Lecture notes: a nanobody against a dinitrogenase cofactor biosynthesis protein

The target is the dinitrogenase iron-molybdenum cofactor biosynthesis protein from Thermodesulfobacteriota, or possibly one domain of it. The binder is a nanobody of 119 residues, and both chains are numbered sequentially. Every structure and every binding outcome in these notes is a computer prediction; nothing here has been measured.

Target sequence: MTRKTIAVPSMHPGGLDAMRAGHFGHCDVFTLVSVENNEIKDITIVENPPHTQGGCIGPVNTLYSNGAHALIVGGIGMRPLMGFRQYGIDVYYGPQGETVREVVDLLLRGELELIGDHQVCGGGGRMM
Starting design: EVQLVESGGGLVQPGGSLRLSCAASGRTSSITMMGWFRQAPGQEREFVALILLPVGMTDYSDSAKGRFTISRDNAKNTVYLQMNSLKPEDTGVYFCAAVLPGESEYDYWGQGTQVTVSS

Predicted complex (target, then binder):
């Protein structure tokens, strides 16, 4: 099994025990979780830049330039989703789970699916 | 590591056009995103446009959308801002900025170029 980096939009301060942000655009930071052999190996916290500095697609660059392979969201706008798809970053729909650890565990158990177009823009709130 | 130099500013009448250039030098192959920002006297610096360099995807502020176009020339390590239908409200210093891998914010900024739209 290969090592993968999974991004989870999170509330300050981030980390595995932090509350996740349910919507992509409503987060203080991104928790980047390194996973190998279905085990969490490491975490890194990356700041989410203000929208005034990157519009709605700036965070797509943030995750790309920090090596994310996948993202777990409760909601996301169509334009960021298109950006992630162009980069080959998988976006999983994970509306359940309150902490970063909980939602990553759901992904590792195979309980999350890739987000579909019908889950965009109206499914998660006032995001991007 | 990276140096950014803006050019192309000047004085123009309302309704006119200007094309700004931002030449990047140094570790330019590492840049993942470039953007344009502007600052009027007494105002905070505000986002104007950005481009994701690997994929070419762009985004604009509401005030720029429909009038401004960001583009790139990878052979020259240069990003452009074509500004059409200029208004007095567009007056300010325009800054180019860049993001490198491992960063979440614009880490490199040019010194700016003045754009003045005056009747």
């Amino acid at each position: 099994m290969t090592r993968k980096t999974i991004a989870v939009p999170s509330m300050h301060p981030g980390g595995l025990d932090a509350m996740r942000a349910g919507h992509f655009g409503h987060c203080d930071v991104f928790t980047l979780v390194s996973v190998e052999n279905n085990e969490i190996k490491d975490i890194t916290i990356v700041e989410n830049p203000p929208h005034t500095q990157g519009g709605c697609i700036g965070p797509v660059n943030t995750l790309y330039s920090n090596g994310a392979h996948a993202l777990i969201v409760g909601g996301i706008g169509m334009r960021p989703l298109m950006g992630f798809r162009q980069y080959g970053i998988d976006v999983y729909y994970g509306p359940q789970g309150e902490t970063v650890r909980e939602v990553v565990d759901l992904l590792l158990r195979g309980e999350l699916e890739l987000i579909g177009d019908h889950q965009v823009c109206g499914g998660g709130g006032r995001m991007m | 590591e990276v140096q950014l130099v803006e050019s192309g500013g000047g004085l123009v009448q309302p309704g006119g056009s200007l094309r700004l250039s931002c030449a990047a030098s140094g570790r330019t192959s590492s840049i993942t995103m470039m953007g344009w920002f502007r600052q009027a006297p007494g105002q905070e610096r505000e986002f104007v446009a950005l481009i994701l360099l690997p994929v070419g995807m762009t985004d604009y502020s509401d005030s720029a959308k429909g009038r401004f176009t960001i583009s790139r020339d990878n052979a020259k390590n240069t990003v452009y801002l074509q500004m059409n239908s200029l208004k007095p409200e567009d007056t300010g210093v325009y800054f180019c900025a860049a993001v490198l891998p491992g960063e979440s914010e614009y880490d490199y900024w040019g010194q700016g170029t003045q754009v003045t739209v005056s009747s």

In the starting model, all three CDR loops of the binder touch the target. In CDR1, T32 hydrogen-bonds to target N61 and packs against S65, while M33 also rests on N61. In CDR2, L50, L52 and M57 share the target's I57, and P54 and V55 reach Y87. Nearby, D59 forms a salt bridge with target R79 and a hydrogen bond to the backbone of C56. In CDR3, G102 and E103 make backbone hydrogen bonds to target S65, and Y106 meets Q53, which the framework residues F37 and F47 also touch. The surface is mixed: greasy around I57, polar around N61 and S65, with a loop of prolines and glycines alongside.

Each trial changes the working design, meaning the best version so far, and is compared with it.

Trial 1. Computationally, the binder carrying S104W binds unfavorably compared with the working design, which stays as it was. S104 sits in CDR3 and packs on target T62. The tryptophan reaches further, touching V46, E47 and P49 as well as T62. More contact does not bring a better prediction here; perhaps so large a side chain is costly to fit in place of a serine.

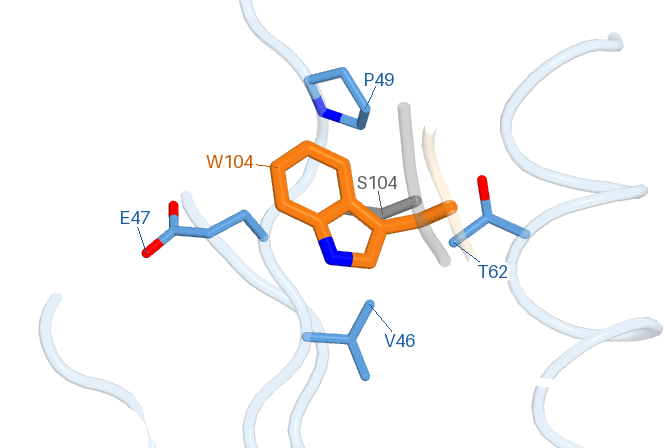
Close-up of S104W near target V46, E47, P49 and T62, with the old side chain in gray, the new one in orange and the target's residues in blue. In every panel, a dashed line is a polar contact in that particular model; the discussion ignores those that don't recur across predictions.

Trial 2. Predicted affinity for the L50I variant stays about the same, and the change is not kept. L50, in CDR2, packs on target G54 and I57, and isoleucine packs on the same two residues. The likely reason is that the two side chains are equally greasy and nearly equal in size.

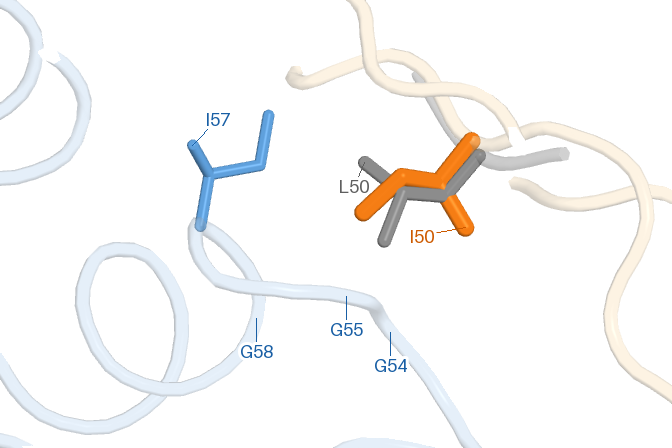
Close-up of L50I, with target G54, G55, I57 and G58 drawn.

Trial 3. The M57H variant binds the target much worse, probably, so the working design stands. M57, in CDR2, packs on target I57, R79 and G83. With histidine, the model no longer places the binder reliably, so no new contacts can be read. One inference is that a polar ring suits this spot beside I57 less well than methionine's greasy chain.

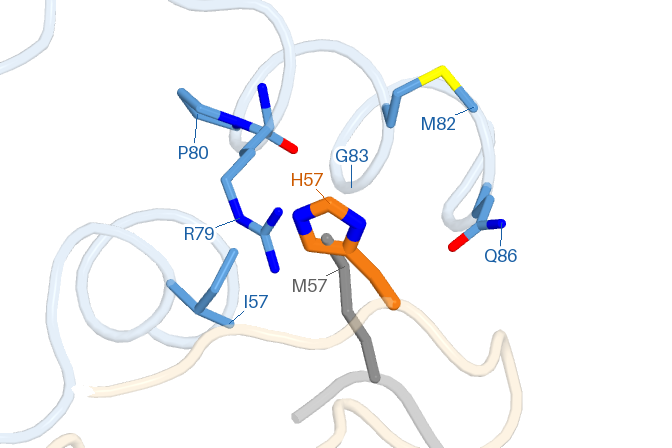
Close-up of M57H, with target I57, R79, P80, M82, G83 and Q86 drawn.

Trial 4. Tagged T32H, the binder is now predicted to bind the target far less readily, and the change is dropped. T32, in CDR1, hydrogen-bonds to target N61 and packs on S65. Histidine leaves no dependable model of the complex. It can hydrogen-bond too, so its greater bulk may be what the site does not accept.

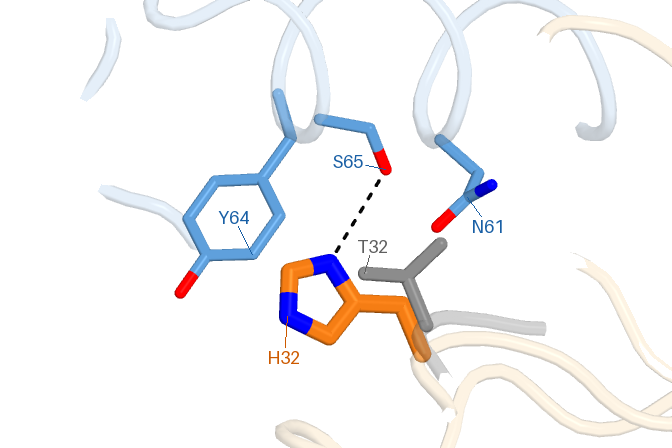
Close-up of T32H, with target N61, Y64 and S65 drawn.

Trial 5. Binding verdict, G102P in the binder: steady, as far as the model can tell, and the working design keeps its glycine. G102, in CDR3, shares a backbone-to-backbone hydrogen bond with target S65. Proline has no backbone N–H to give, and in the model that bond is replaced by one from the binder's backbone to target N66. Elsewhere, L52 picks up packing on V60. The exchange of contacts may roughly balance.

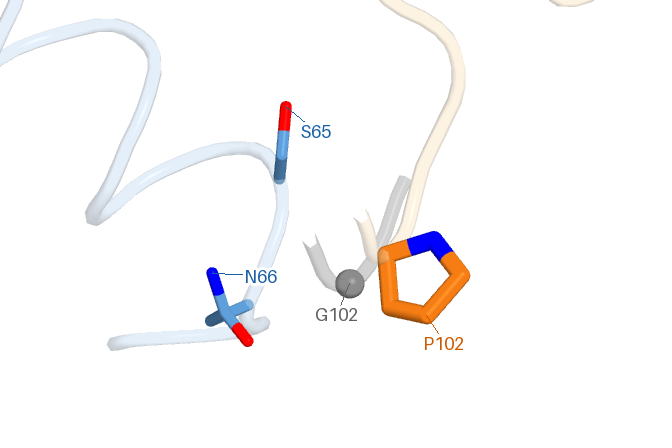
Close-up of G102P, with target S65 and N66 drawn.

Trial 6. Relative to the working design, L52Y seems to strongly disfavor complex formation with the target, by prediction, and it is not carried forward. L52, in CDR2, packs on target I57, N61 and Y87. The tyrosine variant yields no pose worth trusting. Tyrosine is larger than leucine and carries a polar hydroxyl, and either property could be at fault.

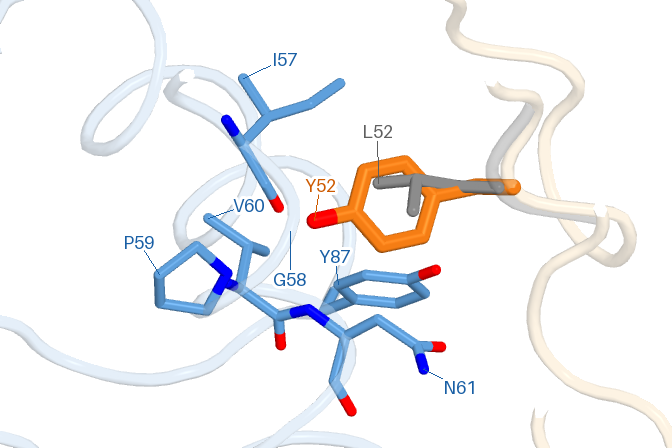
L52Y laid onto the earlier design's pose, with target I57, G58, P59, V60, N61 and Y87 drawn.

Trial 7. Computationally, the binder carrying L50F binds far less favorably than the working design, which remains unchanged. This is the CDR2 position from trial 2, where leucine and isoleucine both pack on target G54 and I57. Phenylalanine is just as greasy but bulkier, and the model cannot settle on a placement. Size, more than greasiness, therefore looks like the constraint.

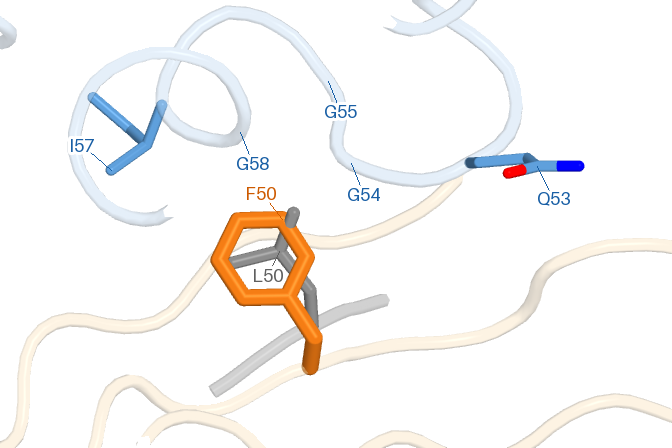
Close-up of L50F, with target Q53, G54, G55, I57 and G58 drawn.

Trial 8. Predicted affinity for the L52A variant goes down sharply, and leucine is retained. In the working design L52 packs on target I57, N61 and Y87. Alanine keeps the greasy character but loses most of the side chain, and again the predicted complex is too uncertain to read. The small methyl group probably cannot fill the space that leucine occupies.

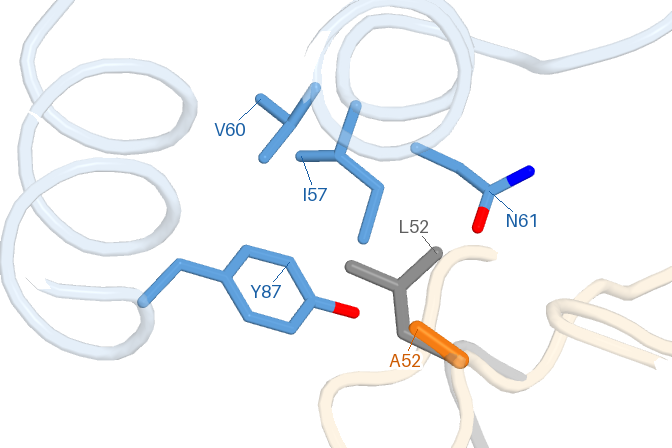
L52A laid onto the earlier design's pose, with target I57, V60, N61 and Y87 drawn.

Trial 9. The E105F variant binds the target better, probably, and it becomes the working design. E105, in CDR3, makes only marginal contact with target Q53. Phenylalanine instead packs on the target's P49 and P50. An aromatic ring is a natural partner for prolines, whereas a charged glutamate gains little from them, which plausibly explains the gain.

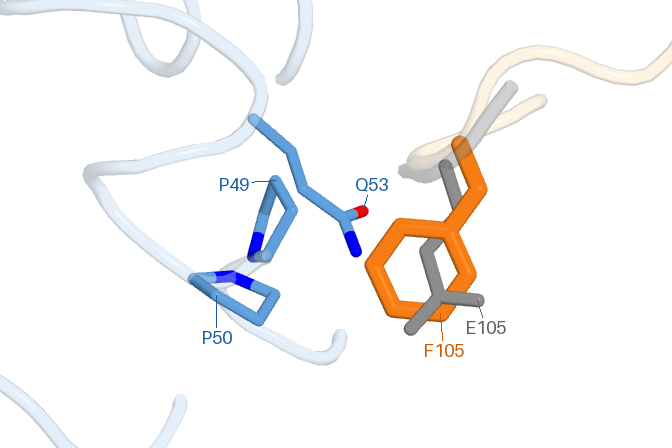
Close-up of E105F, with target P49, P50 and Q53 drawn.

Trial 10. Tagged P101W, the binder is now predicted to bind the target more readily, and the change joins E105F in the working design. P101, in CDR3, only grazes target S65. Tryptophan packs on Y64, S65 and G67. The loop around it also gains contacts: L100 and G102 each make a backbone hydrogen bond to S65, and S104 makes one to N66. The broad aromatic surface probably helps by covering more of the target.

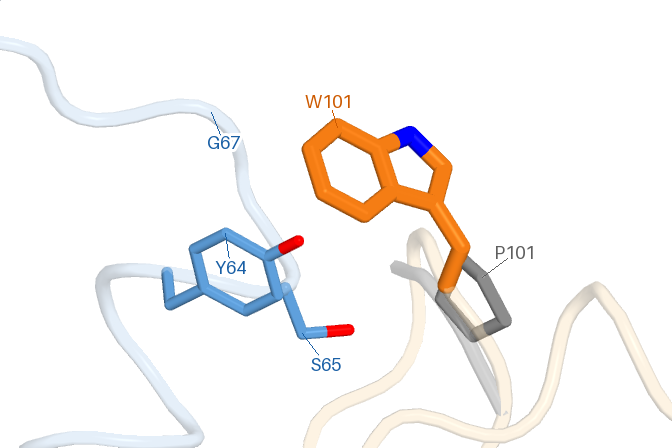
Close-up of P101W, with target Y64, S65 and G67 drawn.

Trial 11. Binding verdict, D59Y with F105Y in the binder: steady, by prediction, and neither change is kept. In CDR2, D59 bonds to the backbone of target C56 and packs on I57; tyrosine gives up that bond and packs on G54, G55 and I57. In CDR3, F105 packs on E47 and P49, while tyrosine adds P50 and a hydrogen bond to E47. The two changes may offset each other, but made together they cannot be judged separately.

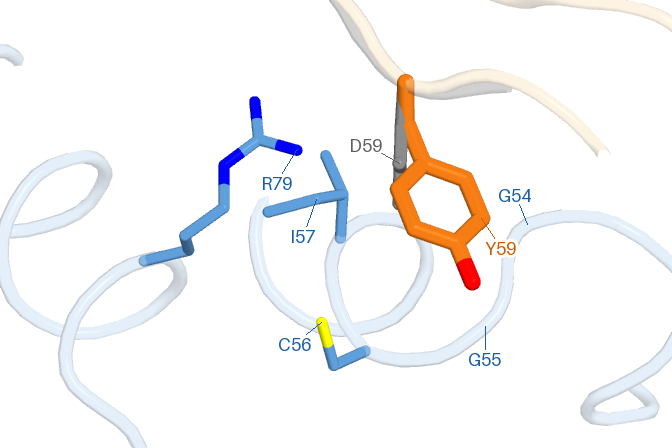
Close-up of D59Y, with target G54, G55, C56, I57 and R79 drawn.

Trial 12. Relative to the working design, D59W with Y106L seems to strongly disfavor complex formation with the target, again by prediction, so both changes are set aside. Tryptophan at 59 loses the hydrogen bond to the backbone of C56 but packs on C56, I57 and R79. Leucine at 106, in CDR3, still packs on Q53, and its backbone now hydrogen-bonds to that residue. These contacts do not explain so large a drop, and the pair leaves the blame unassigned.

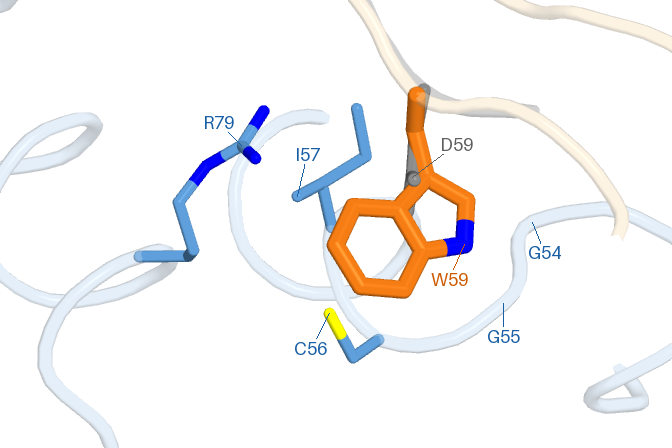
Close-up of D59W, with target G54, G55, C56, I57 and R79 drawn.

Trial 13. Computationally, the binder carrying T32S binds unfavorably compared with the working design, which keeps its threonine. T32 hydrogen-bonds to target N61 and packs on Y64 and S65. Serine keeps the hydrogen bond but loses the packing, as might be expected without threonine's methyl group. In CDR3, the backbone bonds from L100 and E103 to S65 also disappear, though S104 gains one to the backbone of E47.

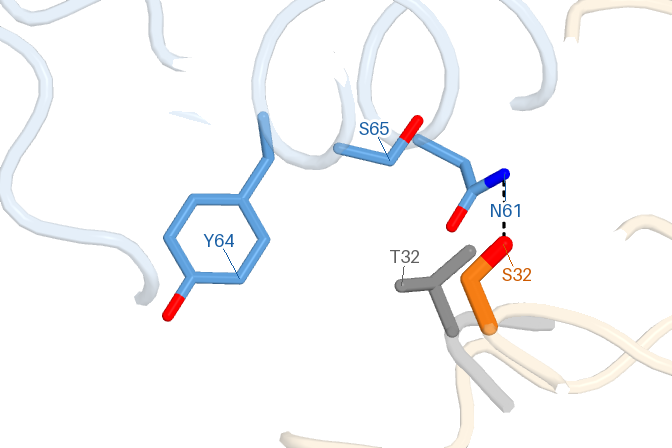
Close-up of T32S, with target N61, Y64 and S65 drawn.

Trial 14. Predicted affinity for the G102I variant goes down sharply, and the glycine stays. Isoleucine preserves the backbone-to-backbone hydrogen bond with target S65 but not the second backbone bond there. L100 loses its bond to S65 as well, and W101 no longer packs on G67. A bulky side chain in place of none may disturb this part of CDR3.

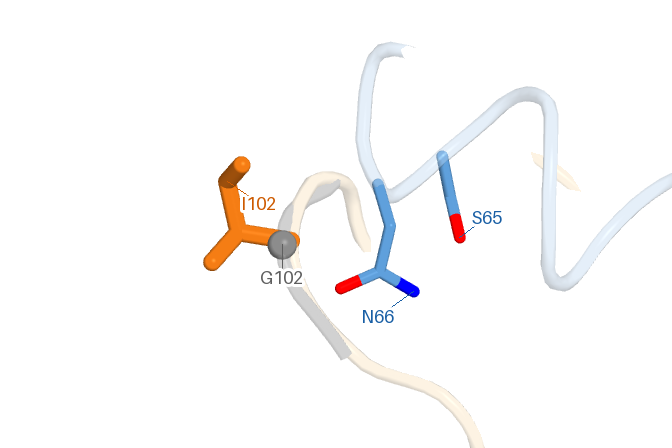
Close-up of G102I, with target S65 and N66 drawn.

Trial 15. The M33E variant binds the target much worse, probably, and is not adopted. M33, in CDR1, packs on target N61. Glutamate still packs there and even adds a hydrogen bond, yet the backbone bonds from L100 and G102 to S65 vanish. The cost of burying a negative charge may outweigh the new bond.

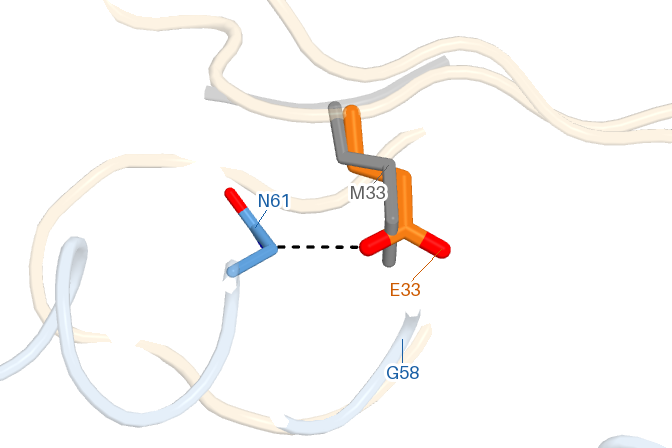
Close-up of M33E, with target G58 and N61 drawn.

Trial 16. Tagged Y106F, the binder is now predicted to bind the target about as before, so the working design does not change. Y106, in CDR3, packs on target Q53, and phenylalanine does the same. The only difference is tyrosine's hydroxyl, which makes no listed bond in the working design, so losing it plausibly costs little.

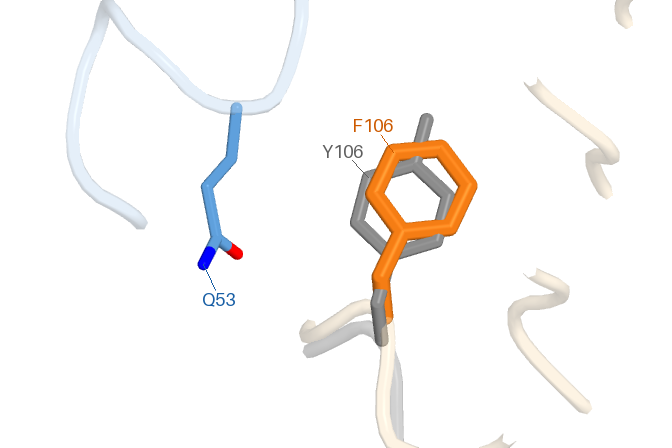
Close-up of Y106F, with target Q53 drawn.

Trial 17. Binding verdict, P54S with V55I in the binder: improved, by prediction, and both changes enter the working design. Both positions are in CDR2. P54 packs on target Y64, whereas serine has only slight contact with Y64 and Y87. V55 packs on Q86 and Y87, and the larger isoleucine adds G83. M57 also trades R79 for M82, and G102 loses one backbone bond to S65. Isoleucine's extra greasy surface may contribute, but the pair does not show which change matters.

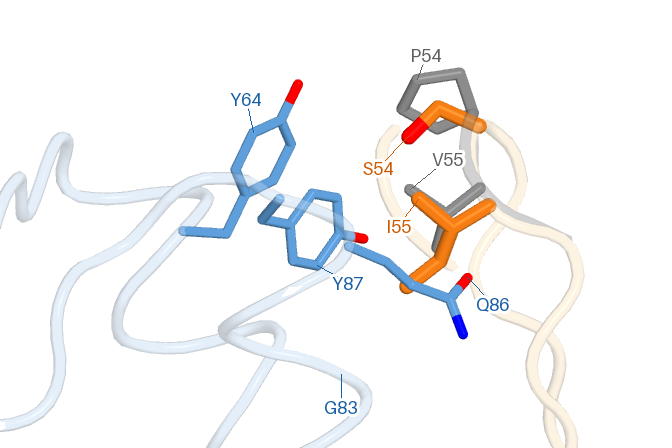
Close-up of V55I and P54S, with target Y64, G83, Q86 and Y87 drawn.

The last working design is the overall best. It carries P54S, V55I, P101W and E105F, and is predicted to bind far better than the starting design.

Final design: EVQLVESGGGLVQPGGSLRLSCAASGRTSSITMMGWFRQAPGQEREFVALILLSIGMTDYSDSAKGRFTISRDNAKNTVYLQMNSLKPEDTGVYFCAAVLWGESFYDYWGQGTQVTVSS

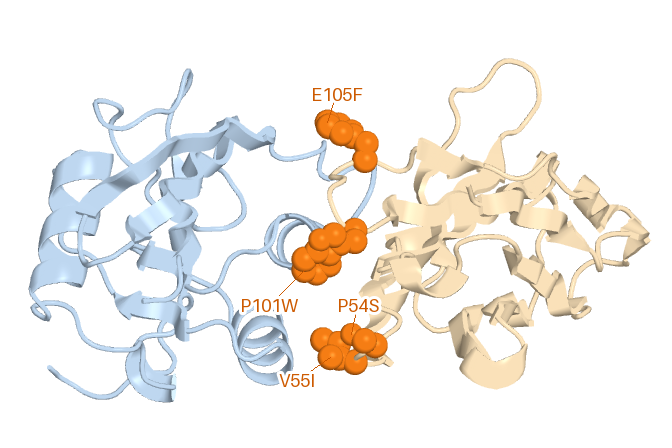
The whole final complex, with the target in pale blue, the binder in pale orange and the side chains that differ from the start as orange spheres.

What this target wants from a binder. The predictions favor a greasy CDR2 around target I57, with side chains of the right size. Position 50 accepts leucine or isoleucine but not phenylalanine. Position 52 wants leucine, since both tyrosine and alanine fare far worse. Position 57 favors methionine over histidine. Isoleucine at 55, tested only alongside serine at 54, belongs to a favorable pair.

In CDR1, the predictions favor threonine at 32, which combines a hydrogen bond to N61 with packing; serine is worse and histidine far worse. Position 33 favors an uncharged methionine over glutamate.

In CDR3, they favor aromatic side chains at two places: tryptophan at 101, over Y64, S65 and G67, and phenylalanine at 105, beside the proline loop. Aromatic bulk is no general remedy, however, as tryptophan at 104 does worse despite its added contacts. Position 102 keeps glycine safely; proline was neutral in the starting design, while isoleucine was harmful in a later one. Position 106 accepts tyrosine or phenylalanine.

Aspartate at 59 is a sensible default, bonding to the backbone of C56, but its replacements were tested only in pairs, so its importance remains open. The broader lesson is to match size and polarity position by position, and not to take a longer list of contacts as proof of a better binder.